# Tuning a minibinder against a Bacillales transcriptional regulator

The target is a predicted transcriptional regulator from Bacillales with HTH and PUA-like domains, though this sequence may cover only one domain.

Target: MQNEIFISIKPVYCKKIKERKKLNEFRNYKPKNQIKRFWIYESSPTSALKYIADVSLPIEYPNKVEELADGDDRFNNGENGKYAFYIERLFQLEIPIELKELKSDFSFTPPQGFAYTSTYPNLVDFVENKIRLNRVF

Starting minibinder, 92 residues: MSAEEKRRVLQQLLDQFLANVGQQYKGSAVEEAVEDFLDQVESNMMEFIKDLDPEELEDLEQFFKNSAANLPQSVKQQLDTFMQQVKAVMAQ

A model of the two together, with the target as the first chain:
Amino acid sequence: MQNEIFISIKPVYCKKIKERKKLNEFRNYKPKNQIKRFWIYESSPTSALKYIADVSLPIEYPNKVEELADGDDRFNNGENGKYAFYIERLFQLEIPIELKELKSDFSFTPPQGFAYTSTYPNLVDFVENKIRLNRVF
Amino acid sequence: MSAEEKRRVLQQLLDQFLANVGQQYKGSAVEEAVEDFLDQVESNMMEFIKDLDPEELEDLEQFFKNSAANLPQSVKQQLDTFMQQVKAVMAQ
């Protein structure tokens, strides 16, 4: 069963996630499989695969999240996605993989929604065997 | 065509594509692979429909083609038709 996905997140939100100023990732969709991990591509200008996050089961609007950080109140008002994935743990790739190498070496296209990690088995193998992960929180 | 009309039409095209391909391969040996592909198409199209950014079309189409690379030819042909329909709506 596929339980890990690639997603794209803007640099400003990645920074907030790293600093615990953003606790939930908000999406309009939920993968049919239960997701335990996000592989986070940080979008332009960074344009690199930078993080792996362990996430909770999503909360579905109109169920509410605790209003602690960026986007939580807007989610509770129905104005910020339908699903909230709480980010439990964050790891940073010691060596980020930039888009040029993602495309040329792994045929990776940053998803606008998500891609199951099985779509890119060579990239997953490379990260798991060659890249050290540093725990951010 | 207004952005809101484009969103409605694109959502209808997406729903039809997902239903047709999903029903065609239900119970088949490739059902799980097709379902994963359709799940990815749905999520990426929902984000595309939200933003309606024509600059994302080429990357979106390439992603779907890559995701369908090992699926039956009928899926690839239906994807091509679907993408032609999406492009036609965006040109309005």

The site is mostly loops. Binder helix 2 lies along target residues N28 to K32 and Q112 to Y116, and also reaches T119. Helix 3 meets the target's T109, Q112, A115 and Y120. All structures and binding effects here are computed, and none has been measured.

## Trial 1: D39E and E47I

These two helix 2 replacements are predicted to weaken binding. E39 keeps aspartate's hydrogen bonds to the target's K32 backbone and Y116, but no longer rests against the F114 and Y116 rings. I47 still touches target Q112 while losing Y29. Either loss could matter, and the starting sequence remains the working design.

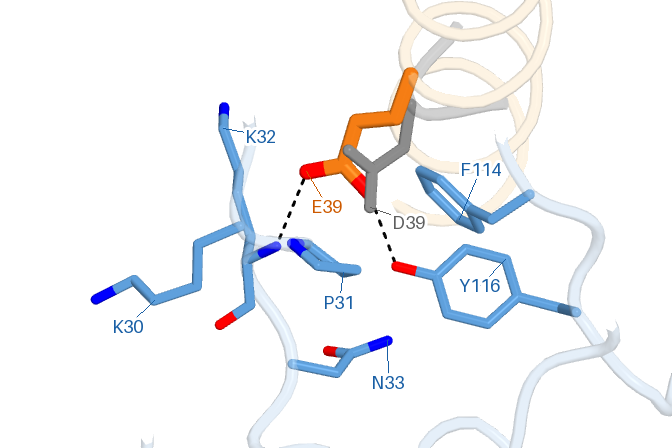
D39E near target K32, F114 and Y116, with the old side chain gray, the new one orange and target residues blue. Dashes in these pictures mark polar contacts in a single prediction; only those that persist from model to model count as bonds in the text.

## Trial 2: I49M and F63E

Predicted affinity is essentially unchanged, so neither replacement is kept. Position 49, on helix 2, has no lasting target contact either way. On helix 3, F63 lies against the target's T109, A115 and Y120, whereas E63 touches P111 and hydrogen-bonds to Y120. A polar contact may be able to compensate for the ring.

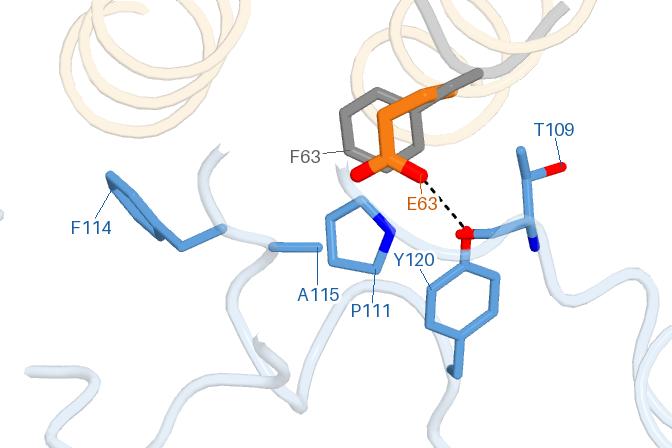
F63E beside target T109, P111, A115 and Y120.

## Trial 3: E47D and F63R

This pair is predicted to weaken binding greatly. It shortens the acid that meets target Y29 and Q112, and swaps the helix 3 ring for a long, positive side chain. The binder cannot be placed reliably on the target, leaving no new contacts to interpret.

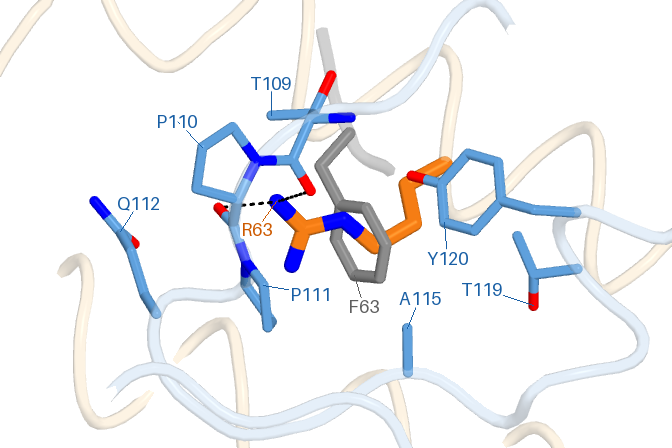
F63R with target T109, A115 and Y120.

## Trial 4: G22K and S67P

Predicted affinity increases sharply, and both replacements enter the working design. On helix 3, S67 only grazes target T119, while proline's ring sits against it. Nearby, binder F63 gains target P111, and binder N66 contacts Y120 and hydrogen-bonds to the S107 backbone. Position 22 makes no stable contact, although replacing glycine could steady helix 1. The two effects cannot be separated.

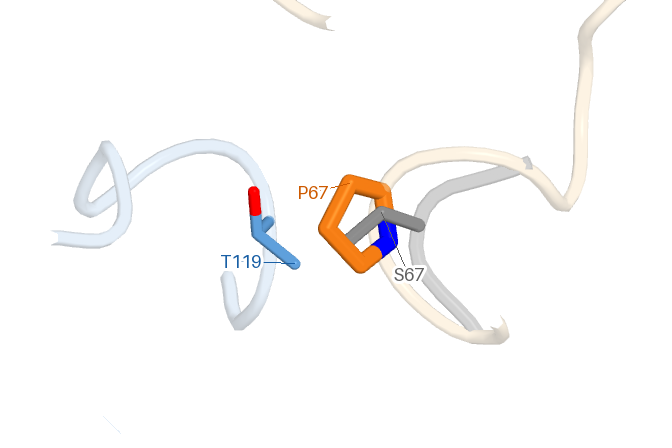
S67P next to target T119.

## Trial 5: N20S and E56S

Together these are predicted to strengthen binding, and both are carried forward. On helix 3, E56 leans against target Q112, whereas S56 hydrogen-bonds to it through the binder's backbone. The smaller side chain may allow a closer approach, but a contribution from position 20, on helix 1 and off the interface, cannot be excluded.

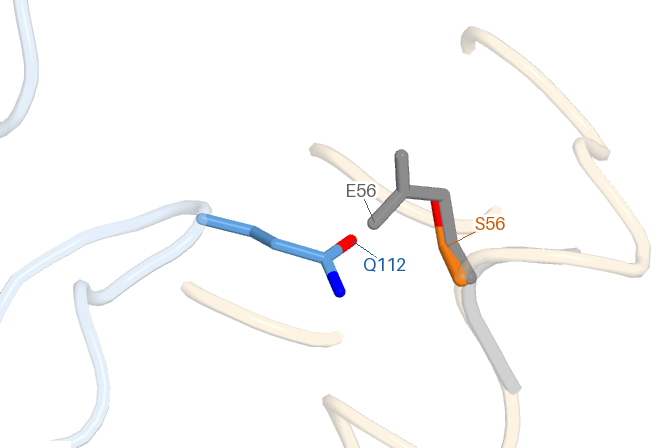
E56S next to target Q112.

## Trial 6: E47I

On its own, E47I brings a large decrease in predicted affinity. Glutamate touches target Y29 and Q112, but isoleucine reaches only Q112. A long, flexible, polar side chain probably spans these two loops better than a branched hydrophobic one.

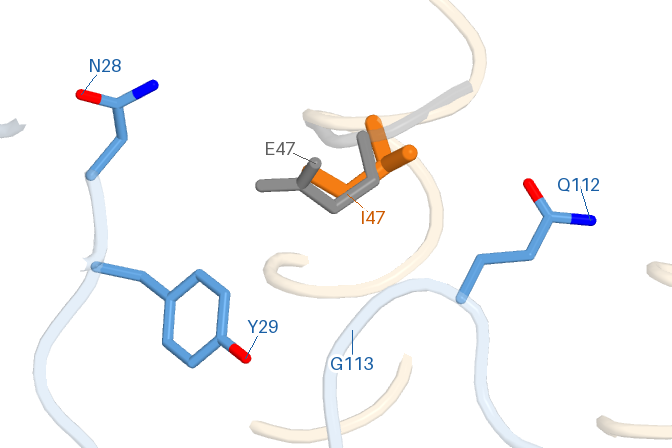
E47I near target Y29 and Q112.

## Trial 7: N44D and K50P

These helix 2 replacements are predicted to weaken binding severely. N44 hydrogen-bonds to the target backbone at Q112, G113 and F114. Aspartate, lacking the amide's hydrogen donor, loses the F114 bond, as does neighboring binder S43. Position 50 only brushes target N28 either way, but proline could distort the helix.

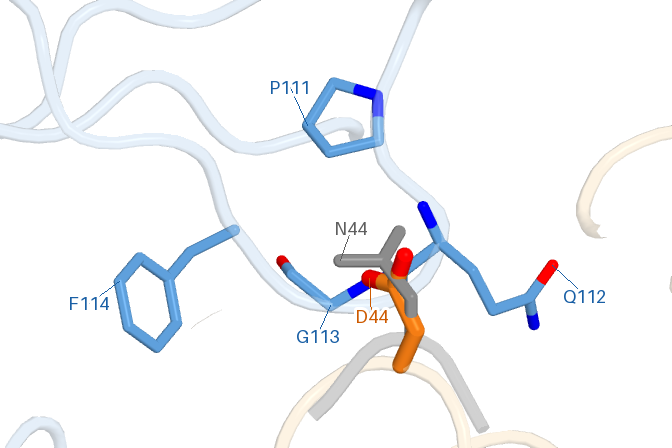
N44D alongside target Q112, G113 and F114.

## Trial 8: D36V and D39E

Predicted affinity decreases steeply with this helix 2 pair. In the working design, D36 forms a salt bridge with target K32 and a hydrogen bond to Q2. Valine can make neither and retains only the Y116 contact. E39 keeps its hydrogen bonds but trades target P31 and F114 for Y29, so both positions plausibly contribute.

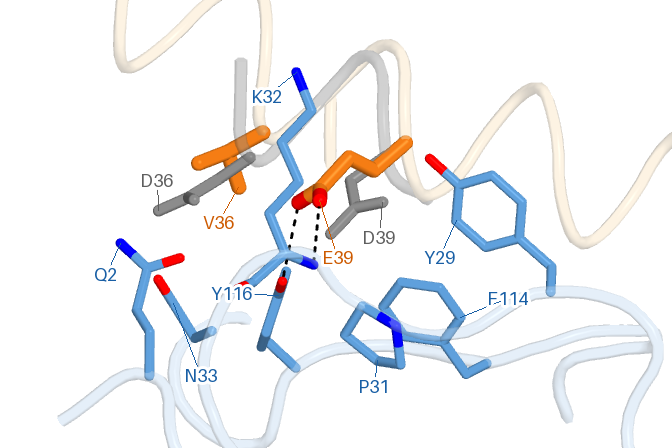
D36V and D39E among target Q2, K32, F114 and Y116.

## Trial 9: F48L and F63I

The two smaller hydrophobic residues are predicted to weaken binding substantially. F63 now covers target T109, P111 and A115, of which isoleucine keeps only T109, and binder N66 loses S107 and Y120. F48, on helix 2, hardly reaches target Q112 and leucine has no lasting contact, so any effect there may come through the binder's fold.

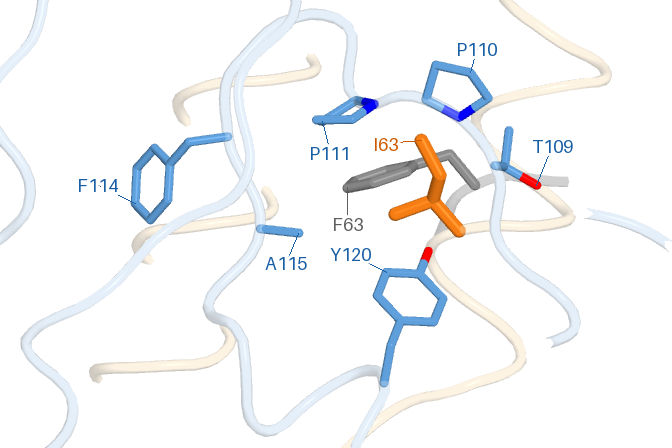
F63I near target T109, P111 and A115.

## Trial 10: E35N and L60M

Here predicted affinity decreases. On helix 2, E35 lies against target K32, while the shorter, neutral asparagine scarcely reaches it. Position 60, on helix 3, only skims target Q112 with either side chain. Losing an acid beside the lysine is a plausible cause, though it is not isolated.

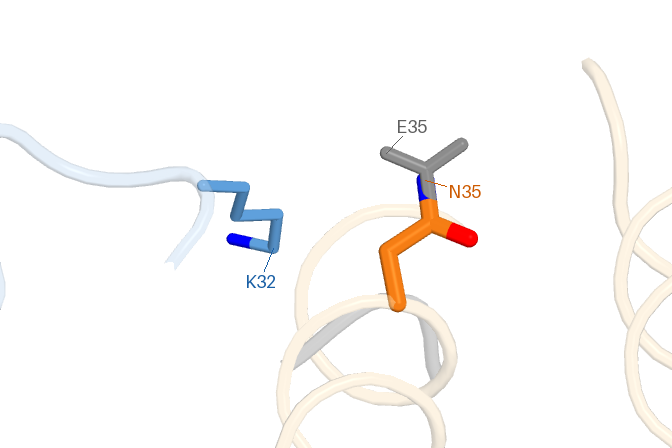
E35N next to target K32.

## Trial 11: D39N

This small replacement is predicted to weaken binding greatly. Asparagine preserves the hydrogen bonds to the target's K32 backbone and Y116, and still touches P31 and F114, but no longer nestles against K32. Since the shape hardly changes, aspartate's negative charge probably matters. A new salt bridge from binder E35 to K32 does not make up the loss.

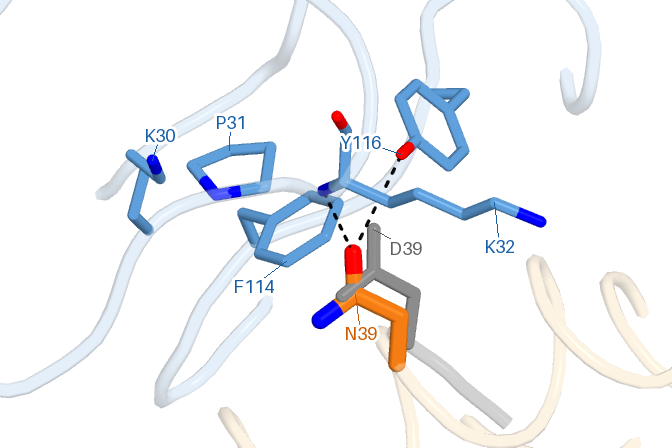
D39N among target P31, K32, F114 and Y116.

## Trial 12: F63Q and M83L

A large decrease in predicted affinity follows this pair. Q63 retains target T109 and P111 but gives up A115 without adding a hydrogen bond, and binder E47 loses target Y29. Position 83, on helix 4, stays off the interface, though it could affect the fold.

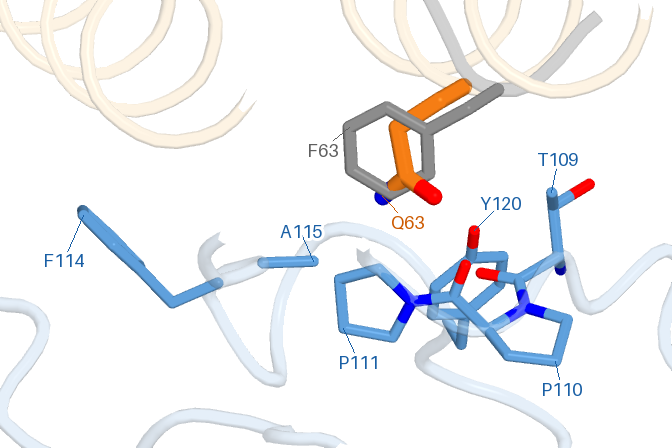
F63Q near target T109, P111 and A115.

## Trial 13: F63W and P67T

These helix 3 replacements are predicted to weaken binding sharply. Tryptophan keeps target T109 and A115 and hydrogen-bonds to Y120, but loses P111. T67 loses proline's contact with T119, and binder N66 releases the S107 backbone. Several contacts gained in trial 4 thus disappear, and either replacement could be responsible.

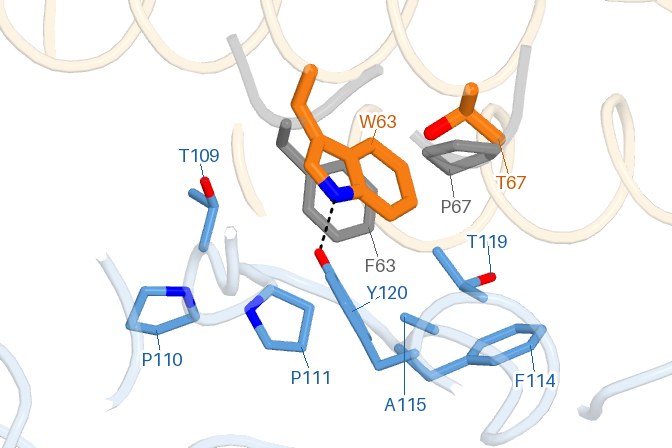
F63W and P67T with target T109, P111, A115, T119 and Y120.

## Trial 14: S56E and F63L

Predicted affinity holds roughly steady, and the working design stays as it is. E56 hydrogen-bonds to target Q112 in place of the backbone bond from S56. Leucine keeps T109 and P111 but not A115. Glutamine made those same contacts in trial 12, so they alone do not explain the different outcomes.

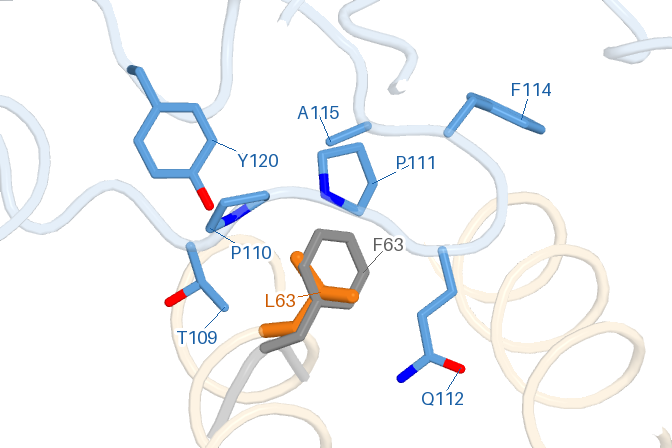
F63L near target T109, P111 and A115.

## Trial 15: F63N

Asparagine at 63 is predicted to strengthen binding and joins the working design. It keeps target T109 and exchanges the ring's contacts with P111 and A115 for hydrogen bonds to the P110 backbone and Q112. Its short amide seems well placed for polar groups that the longer glutamine did not engage. Meanwhile, binder D36 swaps its K32 salt bridge for a hydrogen bond to target N33.

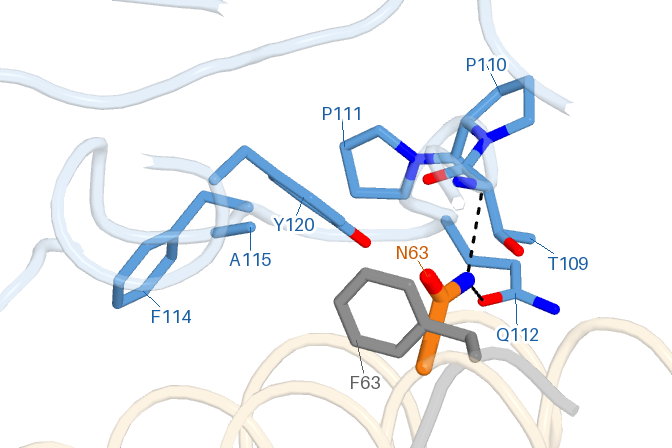
F63N beside target T109, P110 and Q112.

## Trial 16: D39Q

With glutamine at 39, predicted affinity decreases. The hydrogen bonds to the target's K32 backbone and Y116 survive, but the snug fit against Y116 goes, along with the negative charge. Binder P67 also loses target T119. With the earlier variants, this suggests that position 39 needs both aspartate's charge and its short reach.

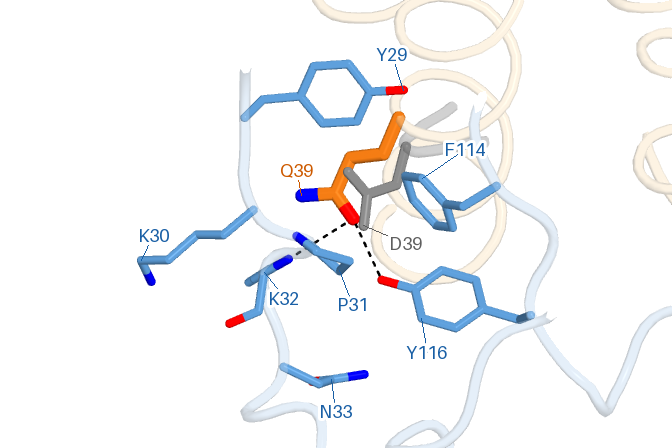
D39Q among target P31, K32, F114 and Y116.

## Trial 17: M46I and L60K

This combination is predicted to weaken binding heavily. On helix 2, M46 rests against target Y29, which the shorter, branched isoleucine only grazes. K60 gains a hydrogen bond to target Q112 while binder N63 loses its own, so the two may compete for that residue.

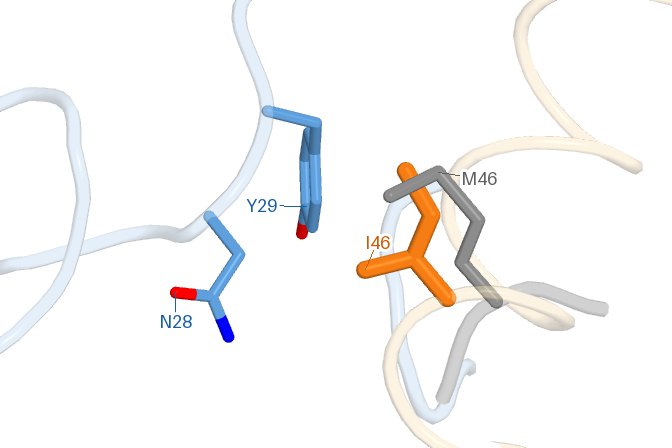
M46I near target N28 and Y29.

## Trial 18: N63A and P67N

Predicted affinity decreases with this helix 3 pair. Alanine still touches target T109, but its methyl group cannot hydrogen-bond to P110 or Q112. N67 replaces proline's nonpolar contact with a hydrogen bond to T119. The loss fits a role for the N63 amide, though position 67 may share in it.

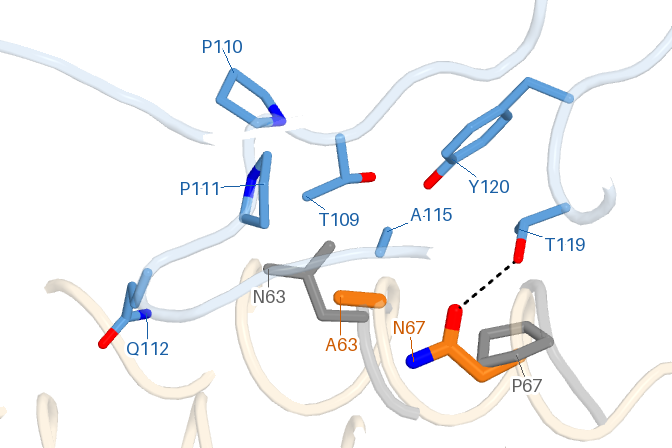
N63A and P67N with target T109, P110, Q112 and T119.

## Trial 19: Q40M and M46E

These helix 2 replacements are predicted to weaken binding greatly. M40 covers target F114, A115 and Y116 as glutamine does, but lacks its hydrogen bonds to the Y116 backbone and T119. E46 makes only glancing contact with target N28 and Y29. Both changes plausibly cost something, and neither is kept.

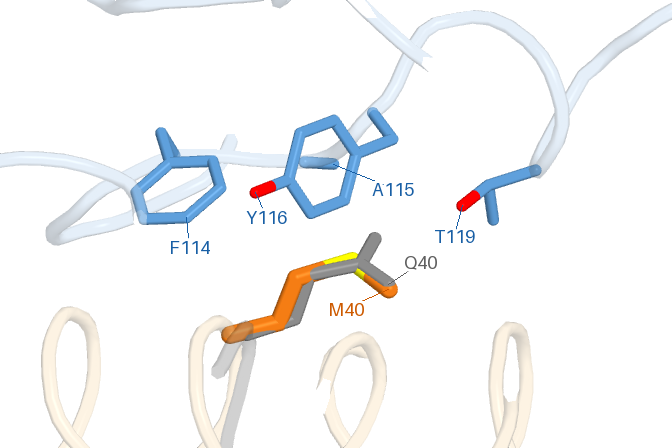
Q40M alongside target F114, A115, Y116 and T119.

## The final design

The best design comes from trial 15 and carries N20S, G22K, E56S, F63N and S67P. Its interface is modelled with confidence, and its predicted affinity is much higher than at the start.

Final sequence: MSAEEKRRVLQQLLDQFLASVKQQYKGSAVEEAVEDFLDQVESNMMEFIKDLDPESLEDLEQNFKNPAANLPQSVKQQLDTFMQQVKAVMAQ

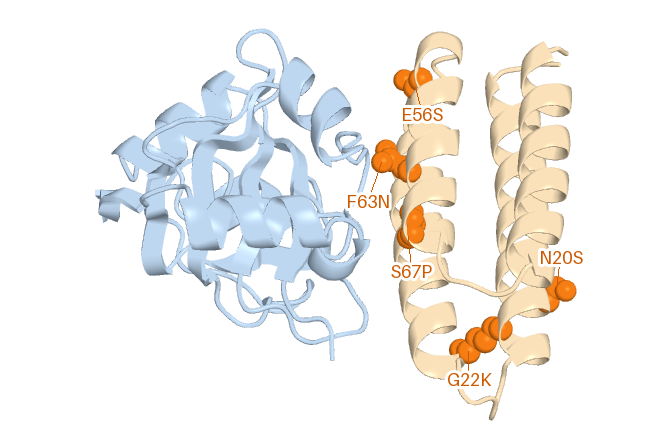
The final complex, with the target pale blue, the binder pale orange and side chains that differ from the start as orange spheres.

## What this target wants

On binder helix 2, the predictions favor polar side chains that fit the target's loops closely. D39 suits the spot beside target K32 and Y116, while Q40, S43 and N44 hydrogen-bond to the target backbone between Q112 and Y116. E47 is preferred to isoleucine beside Q112. Paired trials also point to acids at 35 and 36, and to methionine at 46 against target Y29.

On helix 3, the predictions favor asparagine at 63, bonding to target P110 and Q112, with N66 reaching S107 and Y120. Proline at 67 sits against T119 and serine at 56 is compatible, but each arrived with a helix 1 replacement, so its own benefit is uncertain.

The clearest things to avoid are removing the charge at 39 and placing isoleucine at 47. Paired trials also warn against lengthening D39, removing the amides at 40 and 44, shortening M46, and putting arginine or tryptophan at 63.